Changing a small protein binder for a DUF1499 domain protein, one variant at a time

The target is a DUF1499 domain-containing protein from Thermoactinomycetaceae, and this stretch may be one domain of it: MSGMKRFFSGITETGEHAAETDLKTHYYRARAAEAGERLLQLPKQNPSFKLIHYDQERGEVMFEYKNALGLTHDIVVTIFSITPIRSAVDIHAAIRGRIFDFGWNRKIVRLIYAHLNQTLTTESGA
The binder is a 64-residue miniprotein of three helices, and it starts as: NPDKIAEIALAFFAFMLKEARLGPNEDRIVSETERFYKEYLKAGGSSEEFVKLLDEMSRILSSQ

A model of the two together, with the target as the first chain:
Amino acid sequence: MSGMKRFFSGITETGEHAAETDLKTHYYRARAAEAGERLLQLPKQNPSFKLIHYDQERGEVMFEYKNALGLTHDIVVTIFSITPIRSAVDIHAAIRGRIFDFGWNRKIVRLIYAHLNQTLTTESGA
Amino acid sequence: NPDKIAEIALAFFAFMLKEARLGPNEDRIVSETERFYKEYLKAGGSSEEFVKLLDEMSRILSSQ
Repeated sequence: MSGMKRFFSGITETGEHAAETDLKTHYYRARAAEAGERLLQLPKQNPSFKLIHYDQERGEVMFEYKNALGLTHDIVVTIFSITPIRSAVDIHAAIRGRIFDFGWNRKIVRLIYAHLNQTLTTESGA
Repeated sequence: NPDKIAEIALAFFAFMLKEARLGPNEDRIVSETERFYKEYLKAGGSSEEFVKLLDEMSRILSSQ
């Protein structure tokens, strides 16, 4: 799917079939609980993120992100346990109340993955 | 002159969205939006006015 549909929806989602590499599902050599723990530390390193909720049973971490213009994005990071030592992470980012995110949703996705990449061992999806 | 800055921003967004390379263009759109915002405020505009301009630009661009 082209980036145009994503660009005019106000929503950016990662997935296995994303056209852009940065938006593909990322895999880590980590337990789901470990990946969740690393995500909980993200607001300490980037105060634009605010932790809203962590649902460990569902593997969901919810953030708000306040961009440079003071606009809010709602973020859900979903952690899938692939094996006992391997997890997949997907991200859903949406600008609140708007249909056009001016590229910030993709930037947010990249910031979250960069944080995980610095604190966990990455793996290919294959 | 905030009105001039708004004109330049709209032209920039229209140009960037016509190109097929949205990924690299999005990095540029983010940084330039932040720069236009700073210039807009420096020129005497308000943050609320700039956000309204962004919303209006969104409507224009989404209708194309």

The site on the target is greasy in the middle and positively charged around it. Target residues Phe7, Phe8, Phe100, Phe102, Trp104, Leu69 and Leu71 supply the greasy surface, while Arg6, Arg98, Arg106, Lys107 and Arg110 supply the charge. The binder's second helix lays Glu26, Asp27 and Glu34 near several of those basic residues, and Ile29, Val30, Thr33 and Tyr37 against the greasy ones. Its third helix adds Phe50, Val51, Leu54, Asp55, Ser58, Leu61 and Ser62, and its first helix adds Leu17 and Leu22. Every structure here, and every verdict on whether binding rises or falls, comes from computation, and no experiment has checked them.

Each variant below is compared with the incumbent, the best design so far. Take Glu26 to Phe, Glu34 to Trp and Phe50 to Trp together. In the starting design, Glu26 forms a salt bridge with the target's Arg6 and lies along Phe7, Gly103 and Arg106, though it also sits near the acids Glu20 and Asp101. Glu34 pairs with Lys107, hydrogen-bonds Trp104 and touches Ala68, and Phe50 rests on Leu69. Which direction is binding predicted to move? Downward, and a long way. The model finds no dependable placement for this variant, so there are no new contacts to read. One likely factor is the loss of two acids facing basic residues, but the three replacements can't be separated. The incumbent stays.

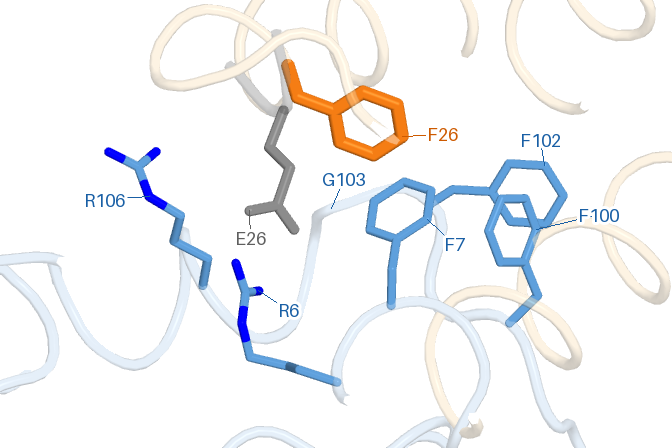
Glu26 to Phe, laid onto the earlier design's pose, with the old side chain gray, the new one orange and target residues including Arg6, Phe7 and Arg106 blue. Throughout, dashed lines are the polar contacts of just the one model drawn; some don't hold up in repeat predictions, and the text doesn't count them.

Now try Leu22 to Tyr, Glu26 to Thr and Leu54 to Val. Leu22 touches the target's Gly3 and Met4, Glu26 holds Arg6 as before, and Leu54 sits against Phe102. Do these replacements help or hurt? They hurt, by the model's estimate. Tyr22 looks busy: it reaches Phe7, Phe100 and Phe102, and hydrogen-bonds Asp101 and the backbone of Gly103. Val54 keeps Phe102. Thr26, however, keeps only Gly103 and Arg106, and elsewhere Asp27 loses its salt bridge with Arg106 and Glu34 its hydrogen bond to Trp104. The lost charge pairing probably outweighs what Tyr22 gains, though the set is untested piece by piece. The incumbent is unchanged.

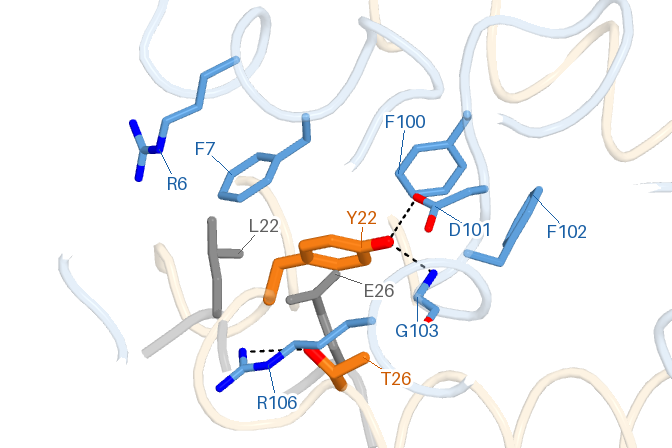
Glu26 to Thr and Leu22 to Tyr, shown with target residues including Arg6, Phe7, Asp101 and Gly103.

Next come Leu22 to His, Glu34 to Ile and Asp55 to Asn. Leu22 and Glu34 have the contacts already described, and Asp55 forms a salt bridge with the target's Arg98. Is this variant predicted to be better, worse or the same as the incumbent? Worse. His22 merely grazes Glu20. Ile34 still covers Ala68 and Trp104 but has nothing to offer Lys107, and Asn55 leans on Ile99 instead of pairing with Arg98. Asp27 also loses Arg106. Two acids have become neutral beside basic residues, which is a plausible cause, shared among the three changes. Nothing is carried forward.

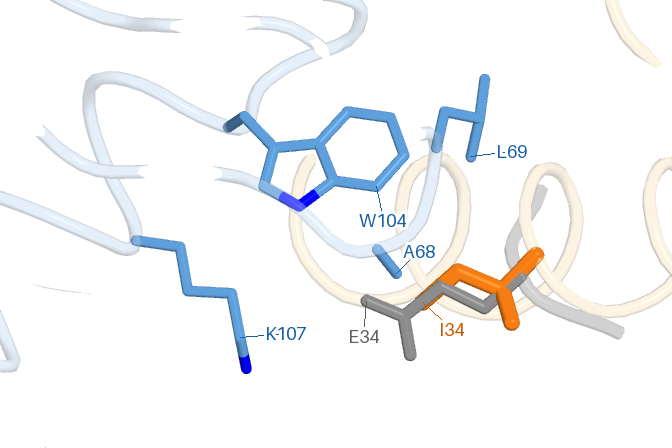
Glu34 to Ile, shown with target residues Ala68, Leu69, Trp104 and Lys107.

Consider Leu17 to Met, Tyr37 to Arg and Ser58 to Gly. Leu17 sits on the target's Phe7 and Phe8, Tyr37 on Leu69, and Ser58 on Phe100. What is the expected binding consequence? Decline, and a steep one. The modelled complex has no trustworthy arrangement. Arg37 would put a positive charge against greasy Leu69, which may be part of the trouble, but the other two replacements could share the blame. The starting design remains the incumbent.

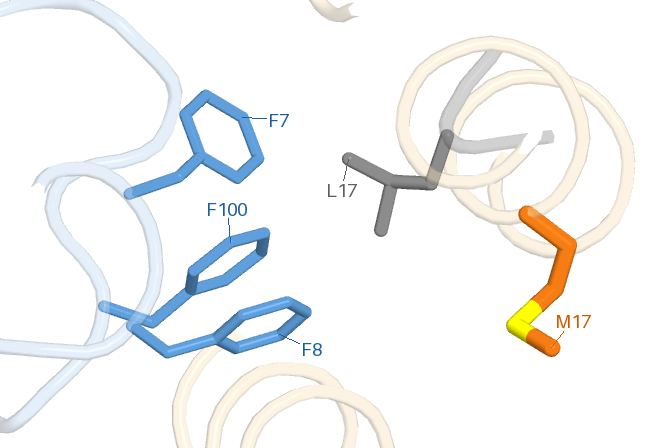
Leu17 to Met, laid onto the earlier design's pose, with target residues Phe7, Phe8 and Phe100.

A single replacement is easier to read: Leu54 to Glu. Leu54 is the greasy side chain on the third helix that meets the target's Phe102. Which way does predicted binding go? Downward, sharply. The model can't place the variant with confidence. With only one change, the effect belongs to position 54, and the likely reason is that a charged side chain is a poor partner for a greasy surface. Leu54 stays.

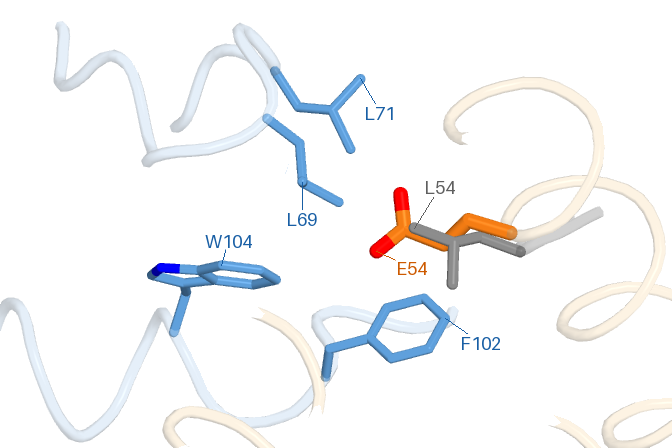
Leu54 to Glu, shown with target residues Leu69, Leu71, Phe102 and Trp104.

Now Glu26 to Asp, Asp55 to Ser and Ser58 to Lys. The old residues meet Arg6, Arg98 and Phe100 of the target respectively, among other contacts. Does this set help or hurt? It is predicted to hurt. Yet the contacts look rich. Asp26 pairs with both Arg6 and Arg106, although it gives up Phe7 and Gly103. The Ser55 side chain hydrogen-bonds the backbone of Arg98, and the Lys58 side chain does the same to the backbones of Phe8 and Ile99. Val30 gains a backbone-to-backbone hydrogen bond with Phe102, while Asp27 loses Arg106 and Ser62 loses Phe8. Overall the binder becomes less negative against a basic site, which may cost more than the new bonds return. The incumbent holds.

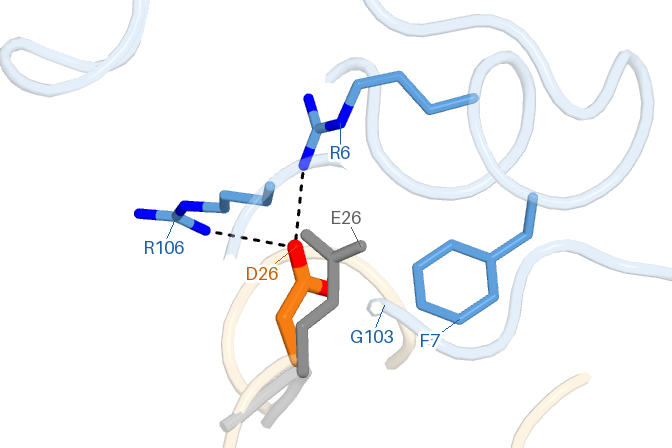
Glu26 to Asp, shown with target residues Arg6, Phe7, Gly103 and Arg106.

Ile29 to Arg, Tyr37 to His and Leu54 to Arg arrive together. Ile29 rests on the target's Phe7 and Phe102, Tyr37 on Leu69, and Leu54 on Phe102. Would you expect this variant to be better, worse or the same? Far worse, according to the model, which offers no reliable pose. Two arginines replace greasy residues at a site already full of positive charge, so both repulsion and lost greasy contact are plausible. No single replacement can be held responsible, and none is kept.

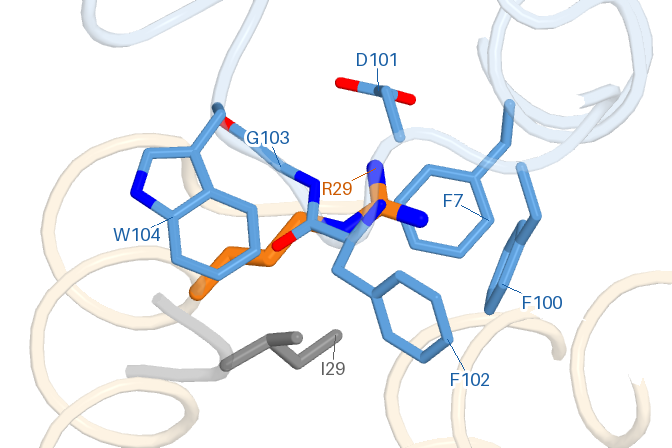
Ile29 to Arg, laid onto the earlier design's pose, with target residues including Phe7, Phe102 and Trp104.

Leu54 to Lys asks about position 54 alone once more, this time with the opposite charge from Glu. The old leucine still meets Phe102. What is the predicted consequence? Decline, again a large one, and again without a settled pose. Since a negative and a positive side chain both fail here, charge of either sign appears to be the problem. The leucine remains in the incumbent.

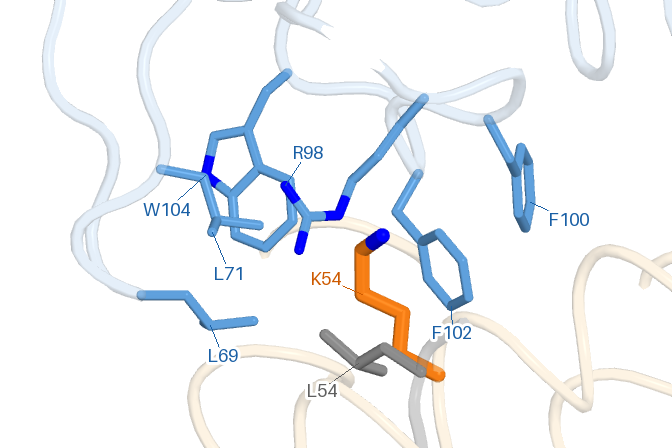
Leu54 to Lys, shown with target residues including Arg98, Phe100, Phe102 and Trp104.

Then Gly23 to Tyr, Val30 to Ile and Glu34 to Trp. Gly23, in the loop between the first two helices, uses its backbone to hydrogen-bond the target's Arg106. Val30 touches Gly103 and Trp104, and Glu34 pairs with Lys107. Which direction does binding take in the prediction? Downward, by a wide margin, with no usable placement. Trp34 can't replace the acid's pairing with Lys107, which is one possible cause, but the contacts don't reveal which change matters most. The incumbent is as it was.

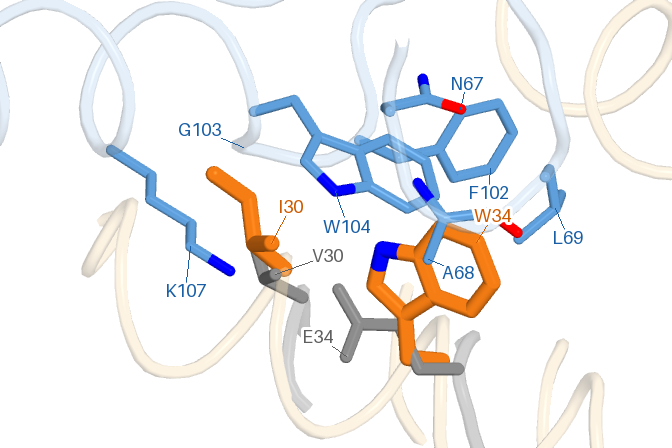
Val30 to Ile and Glu34 to Trp, laid onto the earlier design's pose, with target residues including Ala68, Phe102, Trp104 and Lys107.

Leu61 to Tyr is another lone replacement. Leu61, near the end of the third helix, sits on the target's Phe100. Does it help or hurt? Neither; the prediction is about level. Tyr61 turns up against Phe8 instead, and the binder's Met57 picks up Phe102. One aromatic neighbor is exchanged for another, which fits a flat result. The variant isn't adopted.

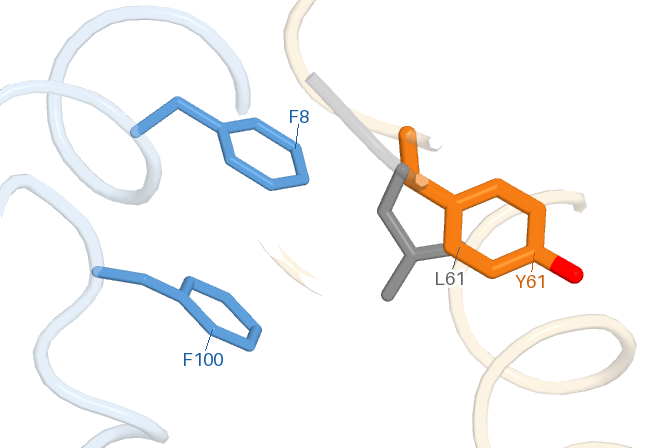
Leu61 to Tyr, shown with target residues Phe8 and Phe100.

Thr33 to Asp touches the middle of the second helix, where Thr33 meets the target's Leu69 and Trp104. Is the variant better, worse or the same by prediction? About the same. Asp33 keeps Leu69 but lets go of Trp104. Around it, Met16 gains Phe102 and Pro24 gains Met4 and Phe7, while Leu17 loses Phe7 and Leu22 loses Gly3 and Met4. These gains and losses may simply cancel. Threonine stays.

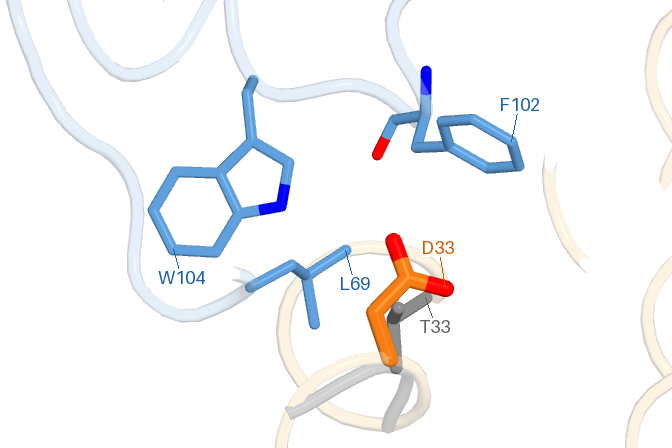
Thr33 to Asp, shown with target residues Leu69, Phe102 and Trp104.

Tyr37 to Phe removes just one hydroxyl group. Tyr37 lies on the target's Leu69. What is the predicted consequence? Improvement, and a large one. Phe37 rests on the same Leu69. Met16 now reaches Phe100 and Phe102 and Pro24 gains Met4, while Leu17 and Leu22 lose contacts much as they do with Asp33. Because that similar shift came with a flat result, it can't be the whole story. A plausible reason is that a purely greasy ring suits Leu69 better than one with a polar group. Phe37 is carried forward, and this variant becomes the incumbent.

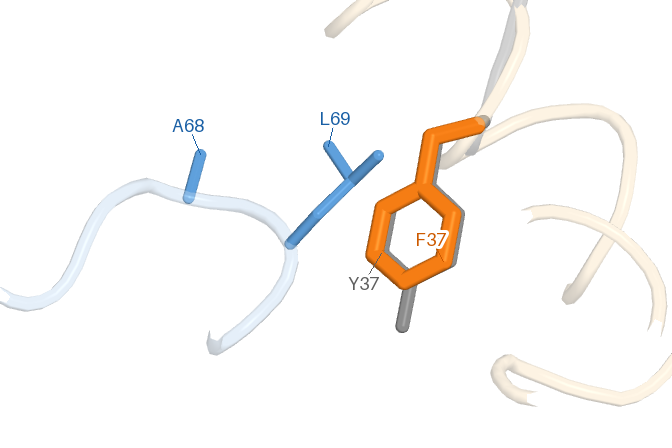
Tyr37 to Phe, shown with target residues Ala68 and Leu69.

On this new background, try Arg21 to Gln, Asp55 to Glu and Gln64 to His. Arg21 and Gln64 have no steady contact with the target, while Asp55 pairs with Arg98. Which direction is predicted? Downward, far down. Gln21 and His64 still touch nothing steadily. Glu55 lies on Ile99 and no longer pairs with Arg98, even though Ser58 gains a side-chain hydrogen bond to the backbone of Phe100. The lost salt bridge is the obvious suspect, but three changes came together. The incumbent keeps its Asp55.

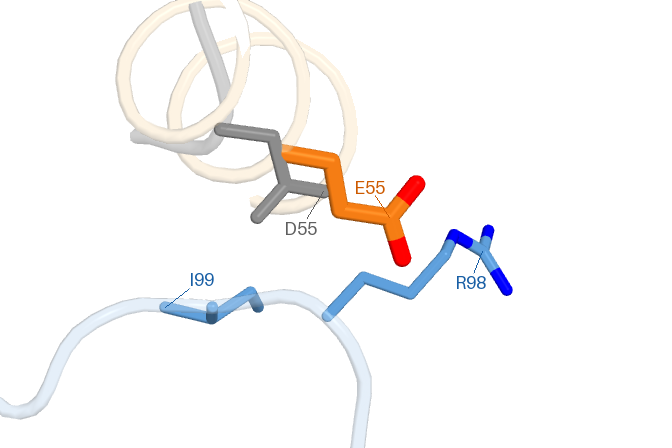
Asp55 to Glu, in the variant that also changes Arg21 and Gln64, shown with target residues Arg98 and Ile99.

Ser58 to Leu adds a greasy side chain on the third helix. In the incumbent, Ser58 only brushes the target's Phe8, Ile99, Phe100 and Phe102. Does more grease help or hurt here? It hurts badly, in the model's judgment, and no firm pose emerges. Leucine is bulkier than serine, so crowding is possible, but the contacts can't show it. Ser58 stays.

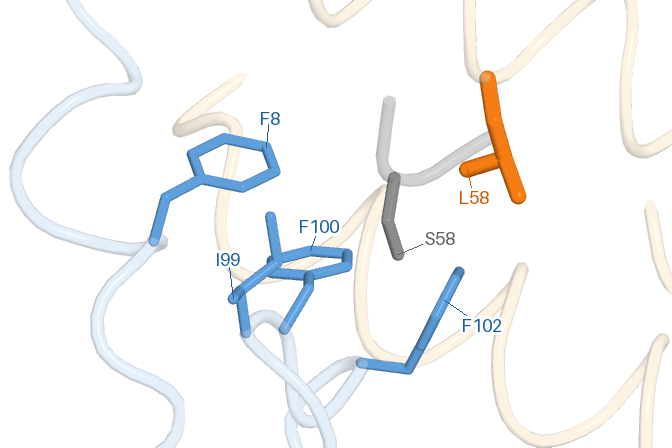
Ser58 to Leu, laid onto the earlier design's pose, with target residues Phe8, Ile99, Phe100 and Phe102.

Asp55 to Glu returns, now by itself. The acid to be replaced pairs with the target's Arg98. Is this variant better, worse or the same as the incumbent? Much worse, the prediction says. Glu55 again settles on Ile99 without the salt bridge. Ile29 gains Phe7 and Ser58 gains Phe100, but Met16 loses Phe100 and Leu54 loses Trp104. The charge is unchanged and only the length differs, so here the extra length itself seems to spoil the pairing. Aspartate is retained.

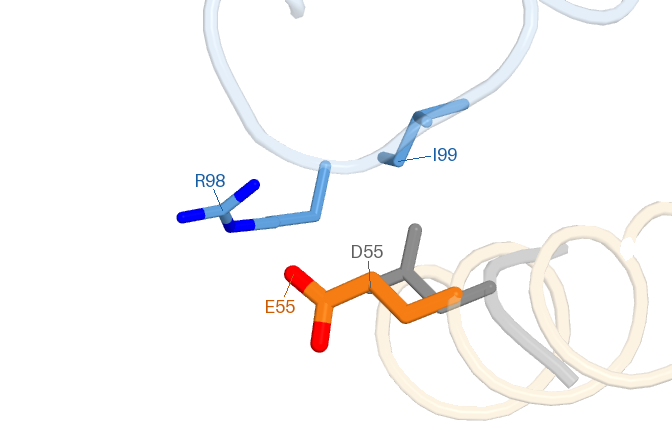
Asp55 to Glu as a lone replacement, shown with target residues Arg98 and Ile99.

Pro24 to Leu, Ser47 to Lys and Val51 to Ile form the next set. Pro24, in the loop, touches the target's Met4 and Phe7; Ser47 has no steady contact; Val51 meets Leu71. What verdict describes the predicted effect? Improvement. Leu24 keeps Met4 and Phe7 and adds Phe8 and Phe100. Lys47 barely reaches Leu69, Ile51 holds Leu71, and Val30 gains a backbone-to-backbone hydrogen bond with Phe102. Leu24's wider greasy contact is the likeliest contributor, though no variant isolates it. All three replacements are carried forward in the new incumbent.

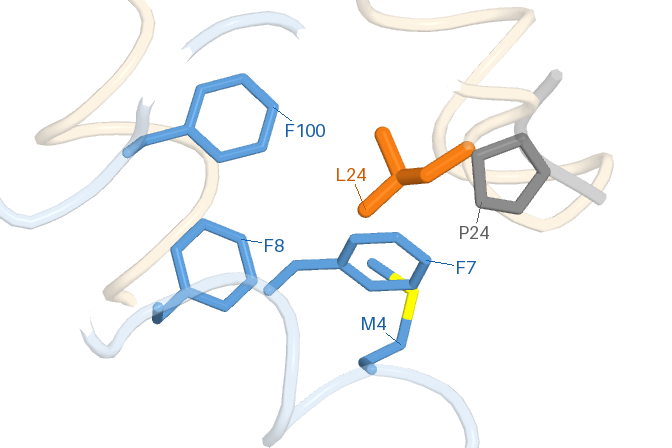
Pro24 to Leu, shown with target residues Met4, Phe7, Phe8 and Phe100.

Next, Ile5 to Val, Leu54 to Met and Ser62 to Leu. Ile5 has no steady target contact, Leu54 now covers Leu69, Phe102 and Trp104, and Ser62 touches Phe8. Which way does predicted binding shift? Nowhere much; it stays about flat. Met54 keeps all three of its neighbors and Leu62 keeps Phe8, while Met57 loses Phe102. Methionine is uncharged and greasy like leucine, which fits the result at 54. The incumbent stands.

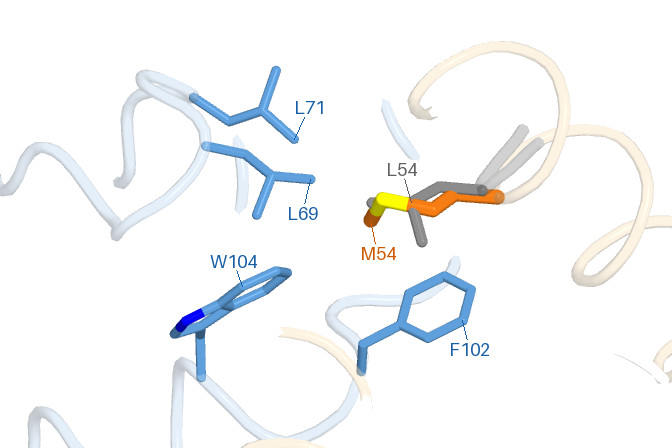
Leu54 to Met, shown with target residues Leu69, Leu71, Phe102 and Trp104.

Ala20 to His, Phe37 to Ile and Leu54 to Lys are tried together. Ala20 barely meets the target's Met4, Phe37 covers Leu69, and Leu54 has its three greasy neighbors. Does the set help or hurt? It is predicted to hurt. His20 just grazes Phe8. Ile37 touches Leu69 and Trp104, and Lys54 lies along Ile99, Phe102 and Trp104 while its side chain hydrogen-bonds the backbone of Phe100. That is a fuller list of contacts than before, yet the ranking falls. A charge at position 54 is again the likely weak point, with the other two changes not ruled out. The incumbent is kept.

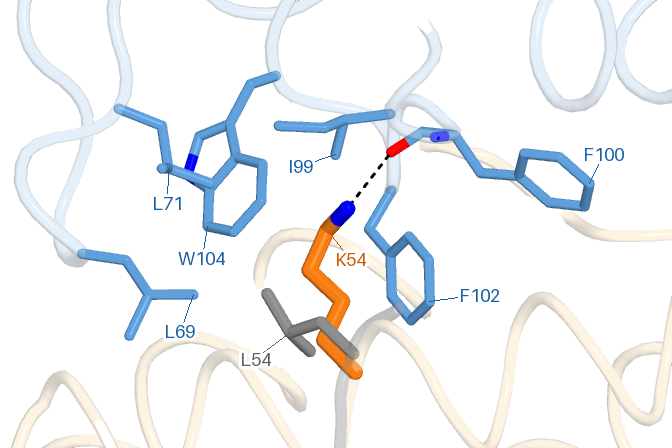
Leu54 to Lys, in the variant that also changes Ala20 and Phe37, shown with target residues including Ile99, Phe100, Phe102 and Trp104.

The best design overall therefore carries Tyr37 to Phe, Pro24 to Leu, Ser47 to Lys and Val51 to Ile, and it is predicted to bind far better than the start: NPDKIAEIALAFFAFMLKEARLGLNEDRIVSETERFFKEYLKAGGSKEEFIKLLDEMSRILSSQ

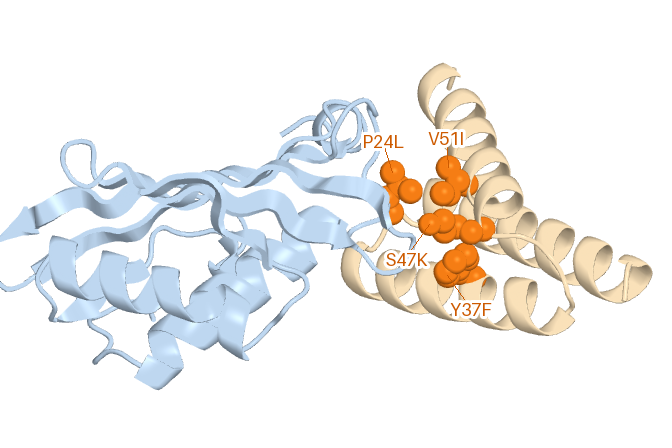
The whole final complex, with the target pale blue, the binder pale orange and the side chains that differ from the start as orange spheres.

What do the predictions favor in a binder for this target? At position 54, a greasy, uncharged side chain: leucine serves, methionine does about as well, and glutamate or lysine alone is a large step down. At 37, phenylalanine over Leu69 beats tyrosine; arginine, histidine and isoleucine appear only in sets that lose. At 55, aspartate pairs with Arg98, and even glutamate is a poor stand-in. At 58, keep serine, since leucine alone fails badly. In the loop, leucine at 24 looks promising, but its benefit is shared with Lys47 and Ile51.

Acids at 26 and 34 suit the target's Arg6 and Lys107. Every set that changes them loses, even the one that keeps an acid at 26, though no variant tests either position alone. Asp27, which pairs with Arg106 and Arg110, is never changed, so its value is inferred from contacts only. Positions 33 and 61 seem more forgiving. Above all, avoid putting charge against the greasy center, and don't trust a longer list of contacts by itself: several variants gain contacts and are still predicted to bind less well.